# A basic face and a three-helix binder: questions on SmtB-homolog recognition

An arginine on a β-strand stands out on this target face: it is the only arginine there, among many lysines. The target is a transcriptional repressor, an SmtB homolog from Acholeplasmataceae. The binder is an 80-residue minibinder that lays its second helix across the face.

Target sequence: MACKENCNCTLFHKDVIDKVENKMKDDKTYIEISELLKVMSDLTRIKMLEAISEDELCVCDLGHVLGITKSAVSHQLKTLKKYNLVSSNRIGKMVYYKLKNKAIIDLIHASYKELRG

Starting design: SNKFEKKLKEIFKEGKPIIKSLLKDMGVDLSEEDFEDYMDNLYDEIYIDLDEDDDDLDEKVFKMMMDLVKDIYNDYKKKQ

A model of the two together, with the target as the first chain:
Amino acid sequence: MACKENCNCTLFHKDVIDKVENKMKDDKTYIEISELLKVMSDLTRIKMLEAISEDELCVCDLGHVLGITKSAVSHQLKTLKKYNLVSSNRIGKMVYYKLKNKAIIDLIHASYKELRG
Amino acid sequence: SNKFEKKLKEIFKEGKPIIKSLLKDMGVDLSEEDFEDYMDNLYDEIYIDLDEDDDDLDEKVFKMMMDLVKDIYNDYKKKQ
């Protein structure tokens, strides 16, 4: 049992702390989770993720659904693509976007349940 | 962002006539409207996929342009 060098505490629950420490991930993992949540904290991006949750949509479709310009859609898609949340598929002259993994939408839906619960 | 958009617009200003000429030389008969749609959608695709800081940005943009030309040609040949 050891506090860090600057800690004065002499009594704590070692078995609970060991269990907690064994469950903790490294700092890099928590930084990555924090960055993902920060990306998702934008109103337009949350609505965009919901819009493409079940179907593929092009930039024009998303502009119509979200009530924003094509340029604004492309800017938001660039951010989502950078964080590996969406993928693209070109069919003829159109490029369609979809979620890479539906796990992100589960997070949005869990948030909704929390707010209504 | 604005610097990246300015650079892409300049690349497309120079590249669009080259692509149009290349498609014509390959025997592809494409309406002006369809050509502009392809170019507008390619611009969005490049803007979304690439970053100003990417090494060899110009080469990556050129490759995406040539990949589109190949796809248009193959689709055109299938309809013949």

Structures and binding outcomes alike are a model's reasonable guesses, not measurements.

The arginine is target R90. Around it lie target lysines K70, K78, K81 and K93, with less polar ground at V59, L77, V95 and Y97. The starting binder meets the lysines largely with acids. Every substitution below is in the binder, and each variant is compared with the template, the best design so far.

## E5Y/Y38R/D49T

Q: Describe the change in predicted affinity resulting from E5Y/Y38R/D49T.

A: Predicted affinity falls, and the template stays. On helix 2, Y38 packs on target G92 and K93; R38 still packs on K93 and hydrogen-bonds to G92's backbone. D49 forms a salt bridge with target K81, which T49 only grazes. On helix 1, E5 brushes target S71 and Y5 finds no lasting contact. A likely reason is charge: the binder gains a positive group and loses negative ones against a basic face.

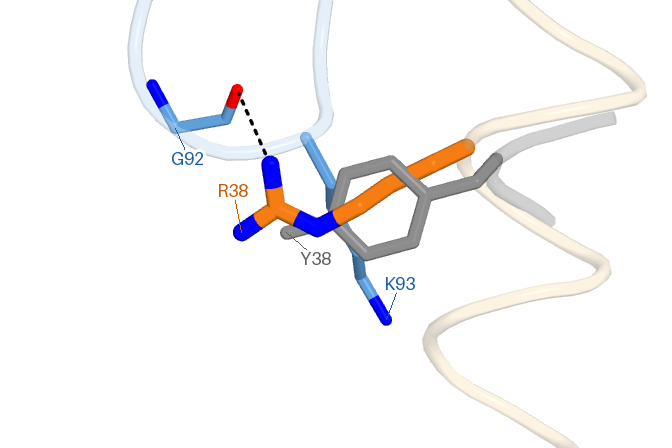
Close-up of Y38R, with the old side chain in gray, the new one in orange and target residues G92 and K93 in blue. The close-ups each come from a single predicted structure, whose polar contacts are dashed; the text follows the consensus of the predictions, so the two can differ.

## S21A/N41Q/I46A/I48V

Q: After S21A/N41Q/I46A/I48V, does the binder bind the target more or less avidly?

A: Less avidly, by prediction, so the template is kept. On helix 2, N41's side chain hydrogen-bonds to the backbone of target K93; Q41 reaches the backbone of target V95 instead and packs on M94. V48 keeps all of I48's partners: target S74, L77, K81 and Y97. Positions 21 and 46 have no steady target contact before or after. Y47 stops packing on target K78, but the contacts don't single out a cause.

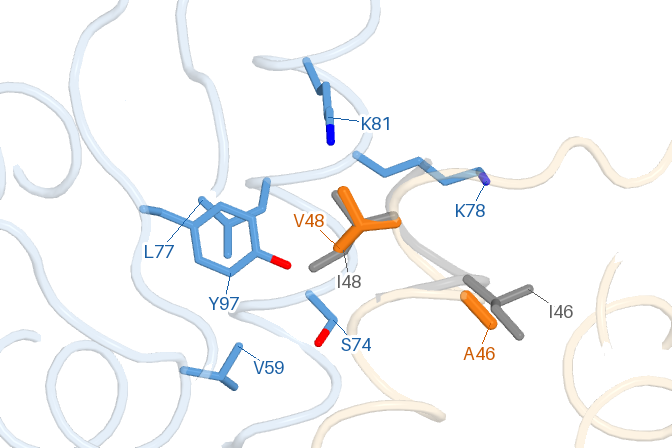
Close-up of I48V and I46A, with target residues V59, S74, L77, K78, K81 and Y97.

## N41W/E45V/L50Y

Q: True or false: with N41W/E45V/L50Y, the binder no longer binds the target as well as the template.

A: True; it is predicted to bind far less well, and the template stands. N41 holds the backbone of target K93, E45 forms a salt bridge with target R90 and packs on V95, and L50, in the loop after helix 2, makes a backbone hydrogen bond to target K78. The variant's pose is too uncertain to read new contacts. One plausible cost is that V45 cannot pair with R90's charge.

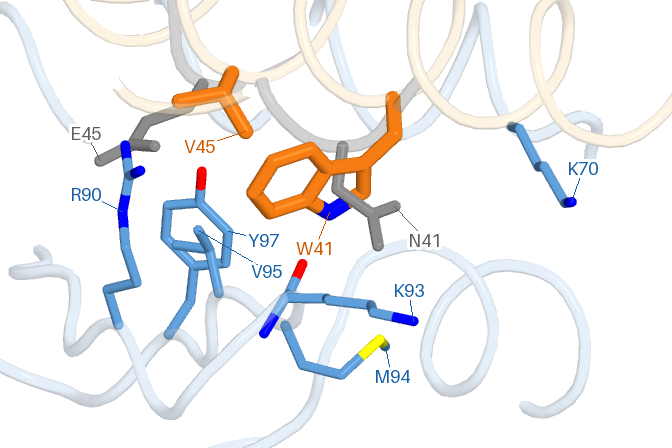
Close-up of N41W and E45V, with target residues K70, R90, K93, M94, V95 and Y97.

## D37E/D49N/L50F

Q: Is binding impaired by D37E/D49N/L50F?

A: Yes, impaired, according to the model; the template remains. On helix 2, E37 keeps D37's salt bridge and packing with target K93. N49 replaces D49's salt bridge to target K81 with a hydrogen bond and some packing. F50 preserves the loop's backbone hydrogen bond to target K78. The lost charge opposite K81 may matter, but so much survives that the contacts explain little.

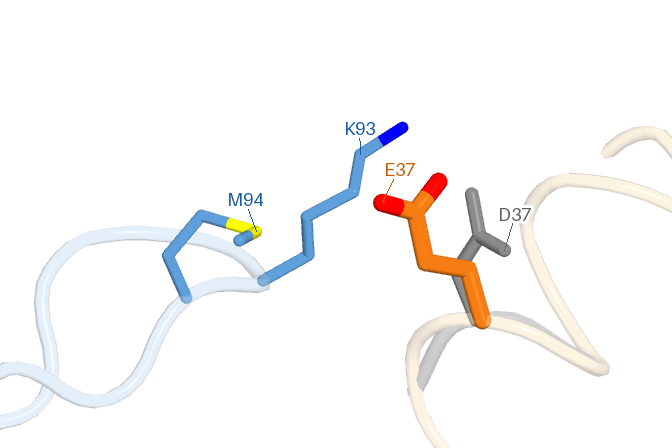
Close-up of D37E, with target residues K93 and M94.

## Y38Q/D44W/E45W/L50W

Q: Describe how the Y38Q/D44W/E45W/L50W variant binds the target compared with the template.

A: It is predicted to bind about as the template does, and is not carried forward. W44 gives up D44's salt bridge with target K70 and packs on S71 and S74. W45 loses E45's salt bridge but still packs on target R90 and V95. Q38 keeps only K93, and W50 loses the backbone bond to K78. Binder D40 now pairs with target K70, while D34 and D37 let go of K93. New aromatic packing may roughly offset the lost charge pairs.

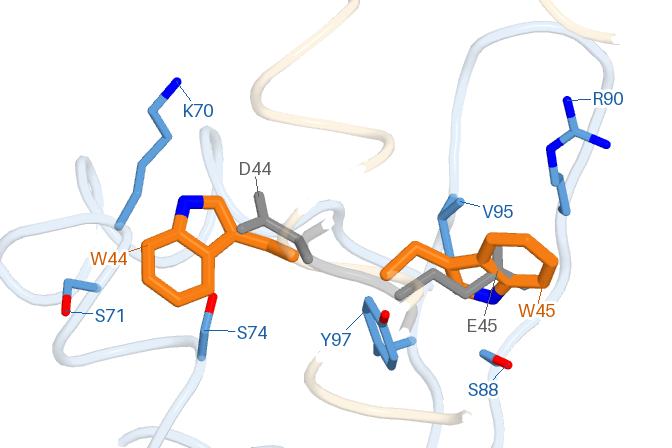
Close-up of E45W and D44W, with target residues K70, S71, S74, S88, R90, V95 and Y97.

## E45F/I48V/D49N

Q: Describe the change in predicted affinity resulting from E45F/I48V/D49N.

A: Predicted affinity falls, leaving the template in place. F45 packs on target S88 and V95 but loses E45's contact with R90. V48 keeps target S74, L77 and Y97 but not K81, to which N49 now offers a hydrogen bond rather than D49's salt bridge. Binder D37 also loses target K93. Removing two acids from a basic face is a likely cost, with little new packing in return.

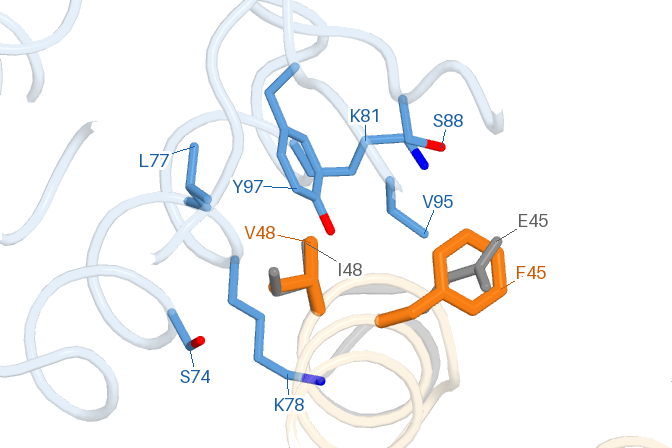
Close-up of I48V and E45F, with target residues S74, L77, K78, K81, S88, V95 and Y97.

## E5K/Y38I/E45I/L68F

Q: After E5K/Y38I/E45I/L68F, does the binder bind the target more or less avidly?

A: Less avidly, it is predicted, and the template is unchanged. E5 grazes target S71, Y38 packs on G92 and K93, E45 pairs with R90 and packs on V95, and L68 on helix 3 also packs on R90. The new pose is unclear, so their replacements can't be judged by contact. Charge is a reasonable suspect: K5 adds a positive group and I45 removes a negative one.

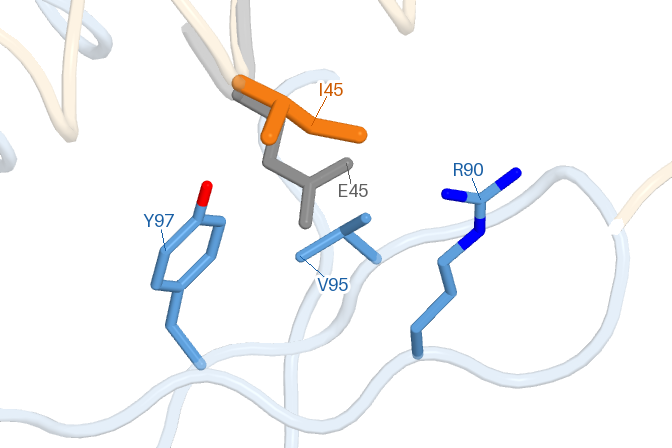
Close-up of E45I, with target residues R90, V95 and Y97.

## D44F/Y47F/D49N/V61I

Q: True or false: with D44F/Y47F/D49N/V61I, the binder no longer binds the target as well as the template.

A: False; it is predicted to bind better, and becomes the new template. F44 swaps D44's salt bridge for packing on target V59, K70 and S74, while binder D40 takes over the pairing with K70. F47 loses Y47's hydrogen bond to target H75 but packs on H75, S74 and K78 and keeps the backbone bond to K78; binder E5 now hydrogen-bonds to H75. N49 only skims target K81, and position 61 on helix 3 touches nothing steadily in either design. Perhaps F44 helps by covering nonpolar V59, though the four substitutions are untested apart.

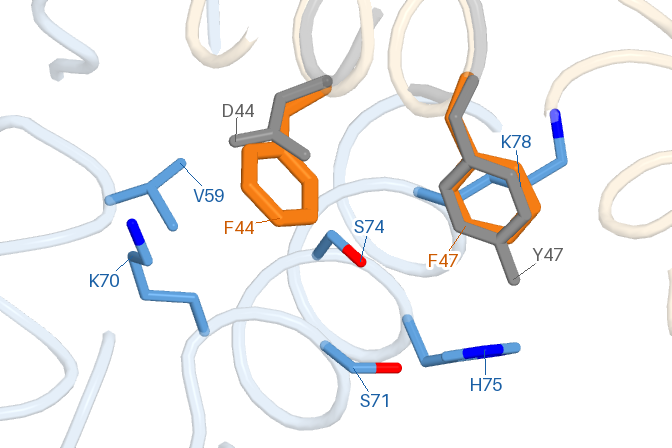
Close-up of Y47F and D44F, with target residues V59, K70, S71, S74, H75 and K78.

## D37E/E45Y/L50F

Q: Is binding impaired by D37E/E45Y/L50F?

A: Not at all; the prediction is that it's enhanced, and this variant becomes the template. Y45 replaces E45's salt bridge with packing on target S88, R90 and V95. E37 loses D37's contacts with target K93 and just brushes M94. F50 keeps the backbone bond to K78. Binder N49 gains a hydrogen bond to target S88. An aromatic ring suits both a nonpolar valine and a cationic arginine, which may be why Y45 is tolerated or better.

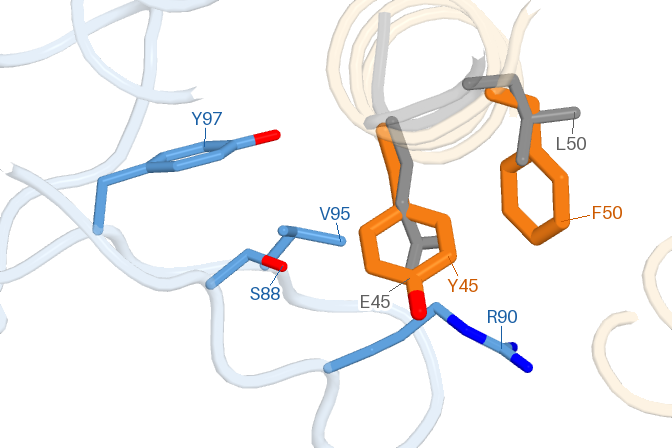
Close-up of E45Y and L50F, with target residues S88, R90, V95 and Y97.

## Y45L/I48M/I72F/D75P

Q: Describe how the Y45L/I48M/I72F/D75P variant binds the target compared with the template.

A: It is predicted to bind far more weakly, so the template holds. Y45 packs on target S88, R90 and V95, and I48 on S74, L77, K81 and Y97. On helix 3, I72 packs on target K93 and D75 forms a salt bridge with it. No reliable pose shows what replaces these. P75 is a likely culprit, since proline disfavors helices and carries no charge for K93.

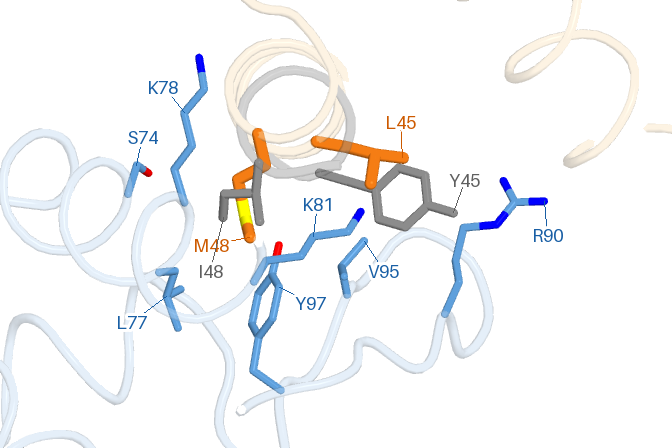
Close-up of I48M and Y45L, with target residues S74, L77, K78, K81, R90, V95 and Y97.

## D40T/F47Y/I48F/N49Y

Q: Describe the change in predicted affinity resulting from D40T/F47Y/I48F/N49Y.

A: Predicted affinity falls far, and the template stays. T40 loses D40's salt bridge with target K70. Y47 keeps F47's contacts and adds a hydrogen bond to target H75. F48 gives up S74 but spreads onto V86, S87 and S88; Y49 packs on K81 and S88. More contacts don't bring a better prediction here. The lost charge pair at K70 is one possible reason.

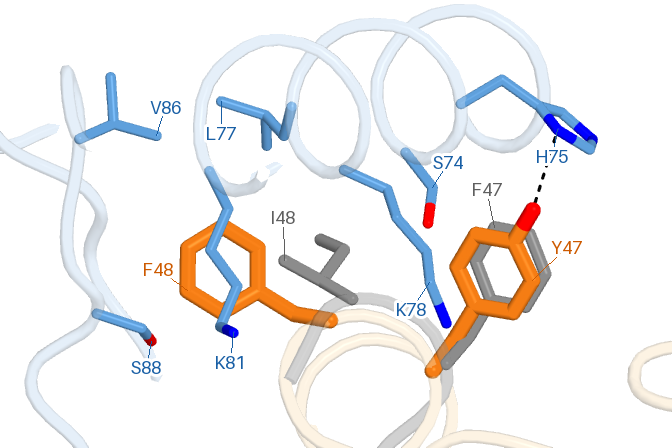
Close-up of I48F and F47Y, with target residues S74, H75, L77, K78, K81, V86 and S88.

## D40Q/F44M/F47Y/D75E

Q: After D40Q/F44M/F47Y/D75E, does the binder bind the target more or less avidly?

A: Far less avidly, by prediction; the template is retained. Q40 scarcely meets target K70, and E75 scarcely meets K93, so two salt bridges vanish. M44 keeps F44's packing on target V59 and S74 but loses K70 and S71. Y47 again adds a hydrogen bond to H75, while binder E5 loses its own. The missing charge pairs probably weigh most.

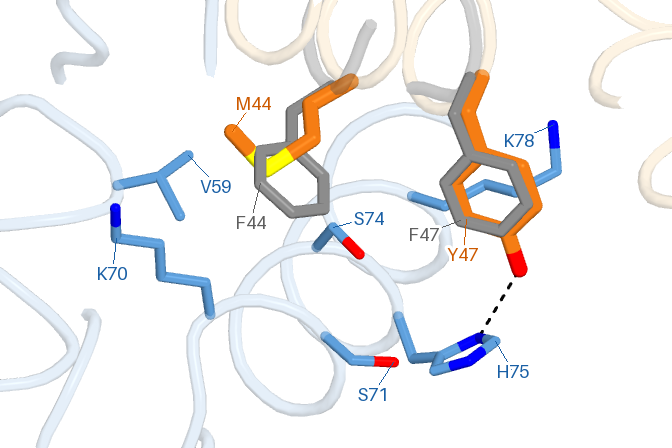
Close-up of F44M and F47Y, with target residues V59, K70, S71, S74, H75 and K78.

## Y45S/L68K/D75L

Q: True or false: with Y45S/L68K/D75L, the binder no longer binds the target as well as the template.

A: True; it is predicted to bind far less well, and the template persists. S45 loses Y45's packing on target S88, R90 and V95, merely grazing Y97. K68 replaces L68's packing on target K93 with a positive charge near R90. L75 packs on G92 but loses D75's salt bridge with K93. Like charges repel, so K68 is a likely part of the trouble.

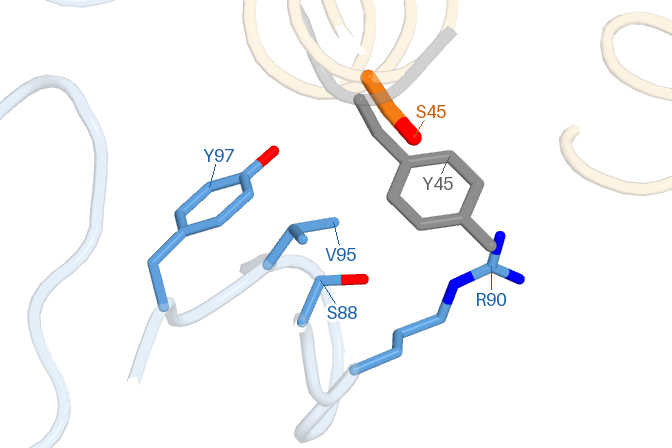
Close-up of Y45S, with target residues S88, R90, V95 and Y97.

## F4Y/F44L/I48K

Q: Is binding impaired by F4Y/F44L/I48K?

A: Yes, severely, in the model's estimate; the template is kept. On helix 1, F4 only brushes target K78. F44 packs on target V59, K70, S71 and S74, and I48 on S74, L77, K81 and Y97. The variant's own contacts are uncertain. K48 would bring a positive charge to a spot bordered by nonpolar L77 and positive K81, a probable mismatch.

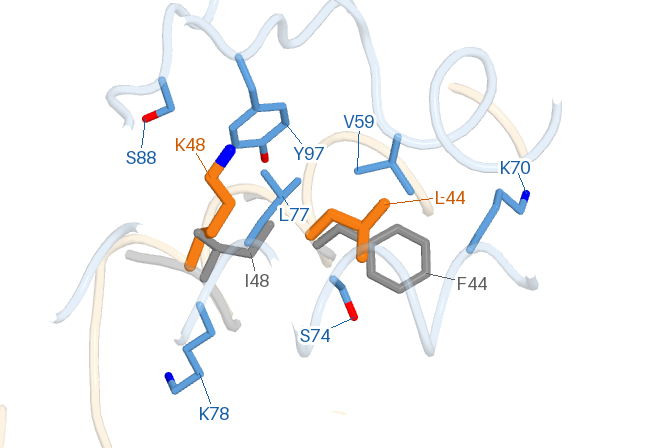
Close-up of I48K and F44L, the variant laid onto the earlier design's pose, with target residues V59, K70, S74, L77, K78, S88 and Y97.

## E37F/I48V/D54E/M65I

Q: Describe how the E37F/I48V/D54E/M65I variant binds the target compared with the template.

A: It is predicted to bind more tightly, and takes over as the template. F37 packs on target C60 and M94, where E37 only touched M94 lightly. V48 keeps S74, L77 and Y97 but drops K81. Positions 54, in a loop, and 65, on helix 3, lack steady target contact throughout. Binder N41 adds packing on V95. A nonpolar F37 plausibly suits C60 and M94 better than a charged glutamate, though it isn't tested alone.

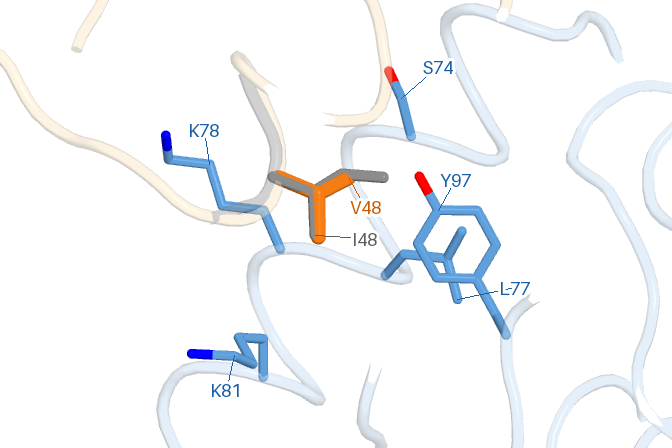
Close-up of I48V, with target residues S74, L77, K78, K81 and Y97.

## L42R/Y45H/F50L/D75Y

Q: Describe the change in predicted affinity resulting from L42R/Y45H/F50L/D75Y.

A: Predicted affinity falls far; the template remains. L42 on helix 2 packs on target R90, as does Y45, which also covers S88 and V95. F50 makes the backbone bond to K78, and D75 pairs with K93. The new pose can't be trusted in detail. R42 would set like charge against R90, and Y75 would lose an acid, so charge is again a likely reason.

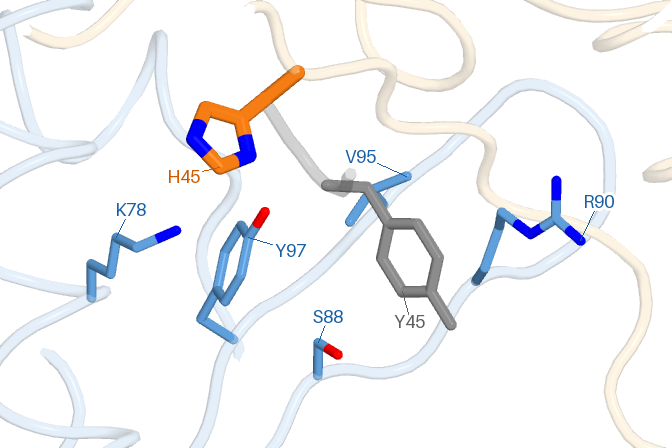
Close-up of Y45H, the variant laid onto the earlier design's pose, with target residues K78, S88, R90, V95 and Y97.

## S21A/D40E/D55E

Q: After S21A/D40E/D55E, does the binder bind the target more or less avidly?

A: Apparently neither; predicted binding is about the same, and the template stays. E40 keeps D40's salt bridge with target K70 and adds packing on it. Positions 21 and 55 touch nothing steadily before or after. Binder D67 gains a salt bridge with target R90, while F37 loses C60. Keeping the negative charge at 40 probably helps explain the small effect.

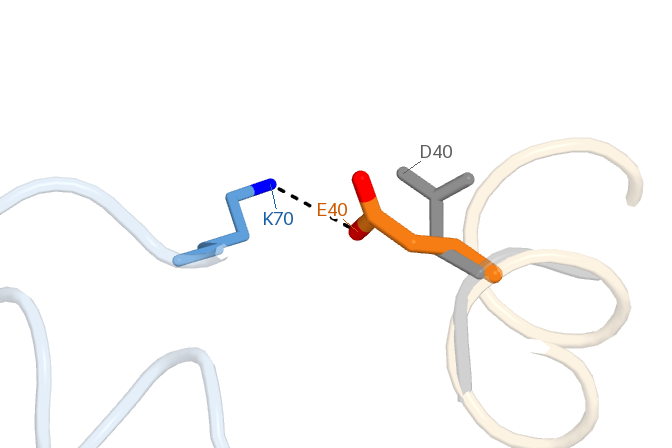
Close-up of D40E, with target residue K70.

## E5T/L42W/F44D/M64W

Q: True or false: with E5T/L42W/F44D/M64W, the binder no longer binds the target as well as the template.

A: True; it is predicted to bind far less well, and the template is final. T5 loses E5's hydrogen bond to target H75. W42 loses L42's packing on R90, and W64 on helix 3 keeps only a trace of M64's. D44 still packs on V59 and hydrogen-bonds to S74, but loses K70 and S71. Small, charged D44 probably covers nonpolar V59 less well than F44.

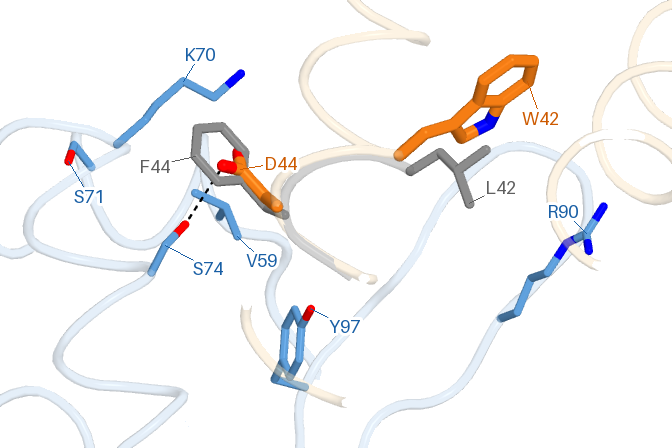
Close-up of F44D and L42W, with target residues V59, K70, S71, S74, R90 and Y97.

## The best design and what the target wants

The overall best is the E37F/I48V/D54E/M65I variant, predicted to bind far more strongly than the starting design.

Final design: SNKFEKKLKEIFKEGKPIIKSLLKDMGVDLSEEDFEFYMDNLYFYIFVNFDEDEDDLDEKIFKMIMDLVKDIYNDYKKKQ

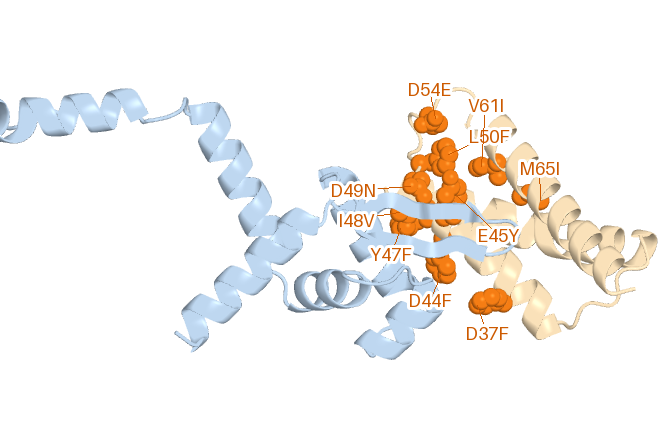
The whole final complex, target pale blue and binder pale orange, with side chains that differ from the start as orange spheres.

The predictions favor a mostly nonpolar helix 2 framed by a few well-placed acids. F44 covers target V59 and S74, Y45 lies on R90 and V95, F47 packs around H75, and F37 meets C60 and M94. Position 48 wants a modest nonpolar side chain: isoleucine and valine both appear in templates, while lysine, methionine and phenylalanine appear only in much weaker variants.

Acids still matter at the edges. At position 40, aspartate or glutamate holds target K70, whereas threonine and glutamine accompany large losses. D75 holds K93, and all four replacements tried there do badly. N41 and L42 also look worth keeping.

What to avoid is new positive charge facing R90 or the lysines, and polar or small replacements at 44 and 45. Most substitutions were tried in company, so these are leanings, not isolated effects.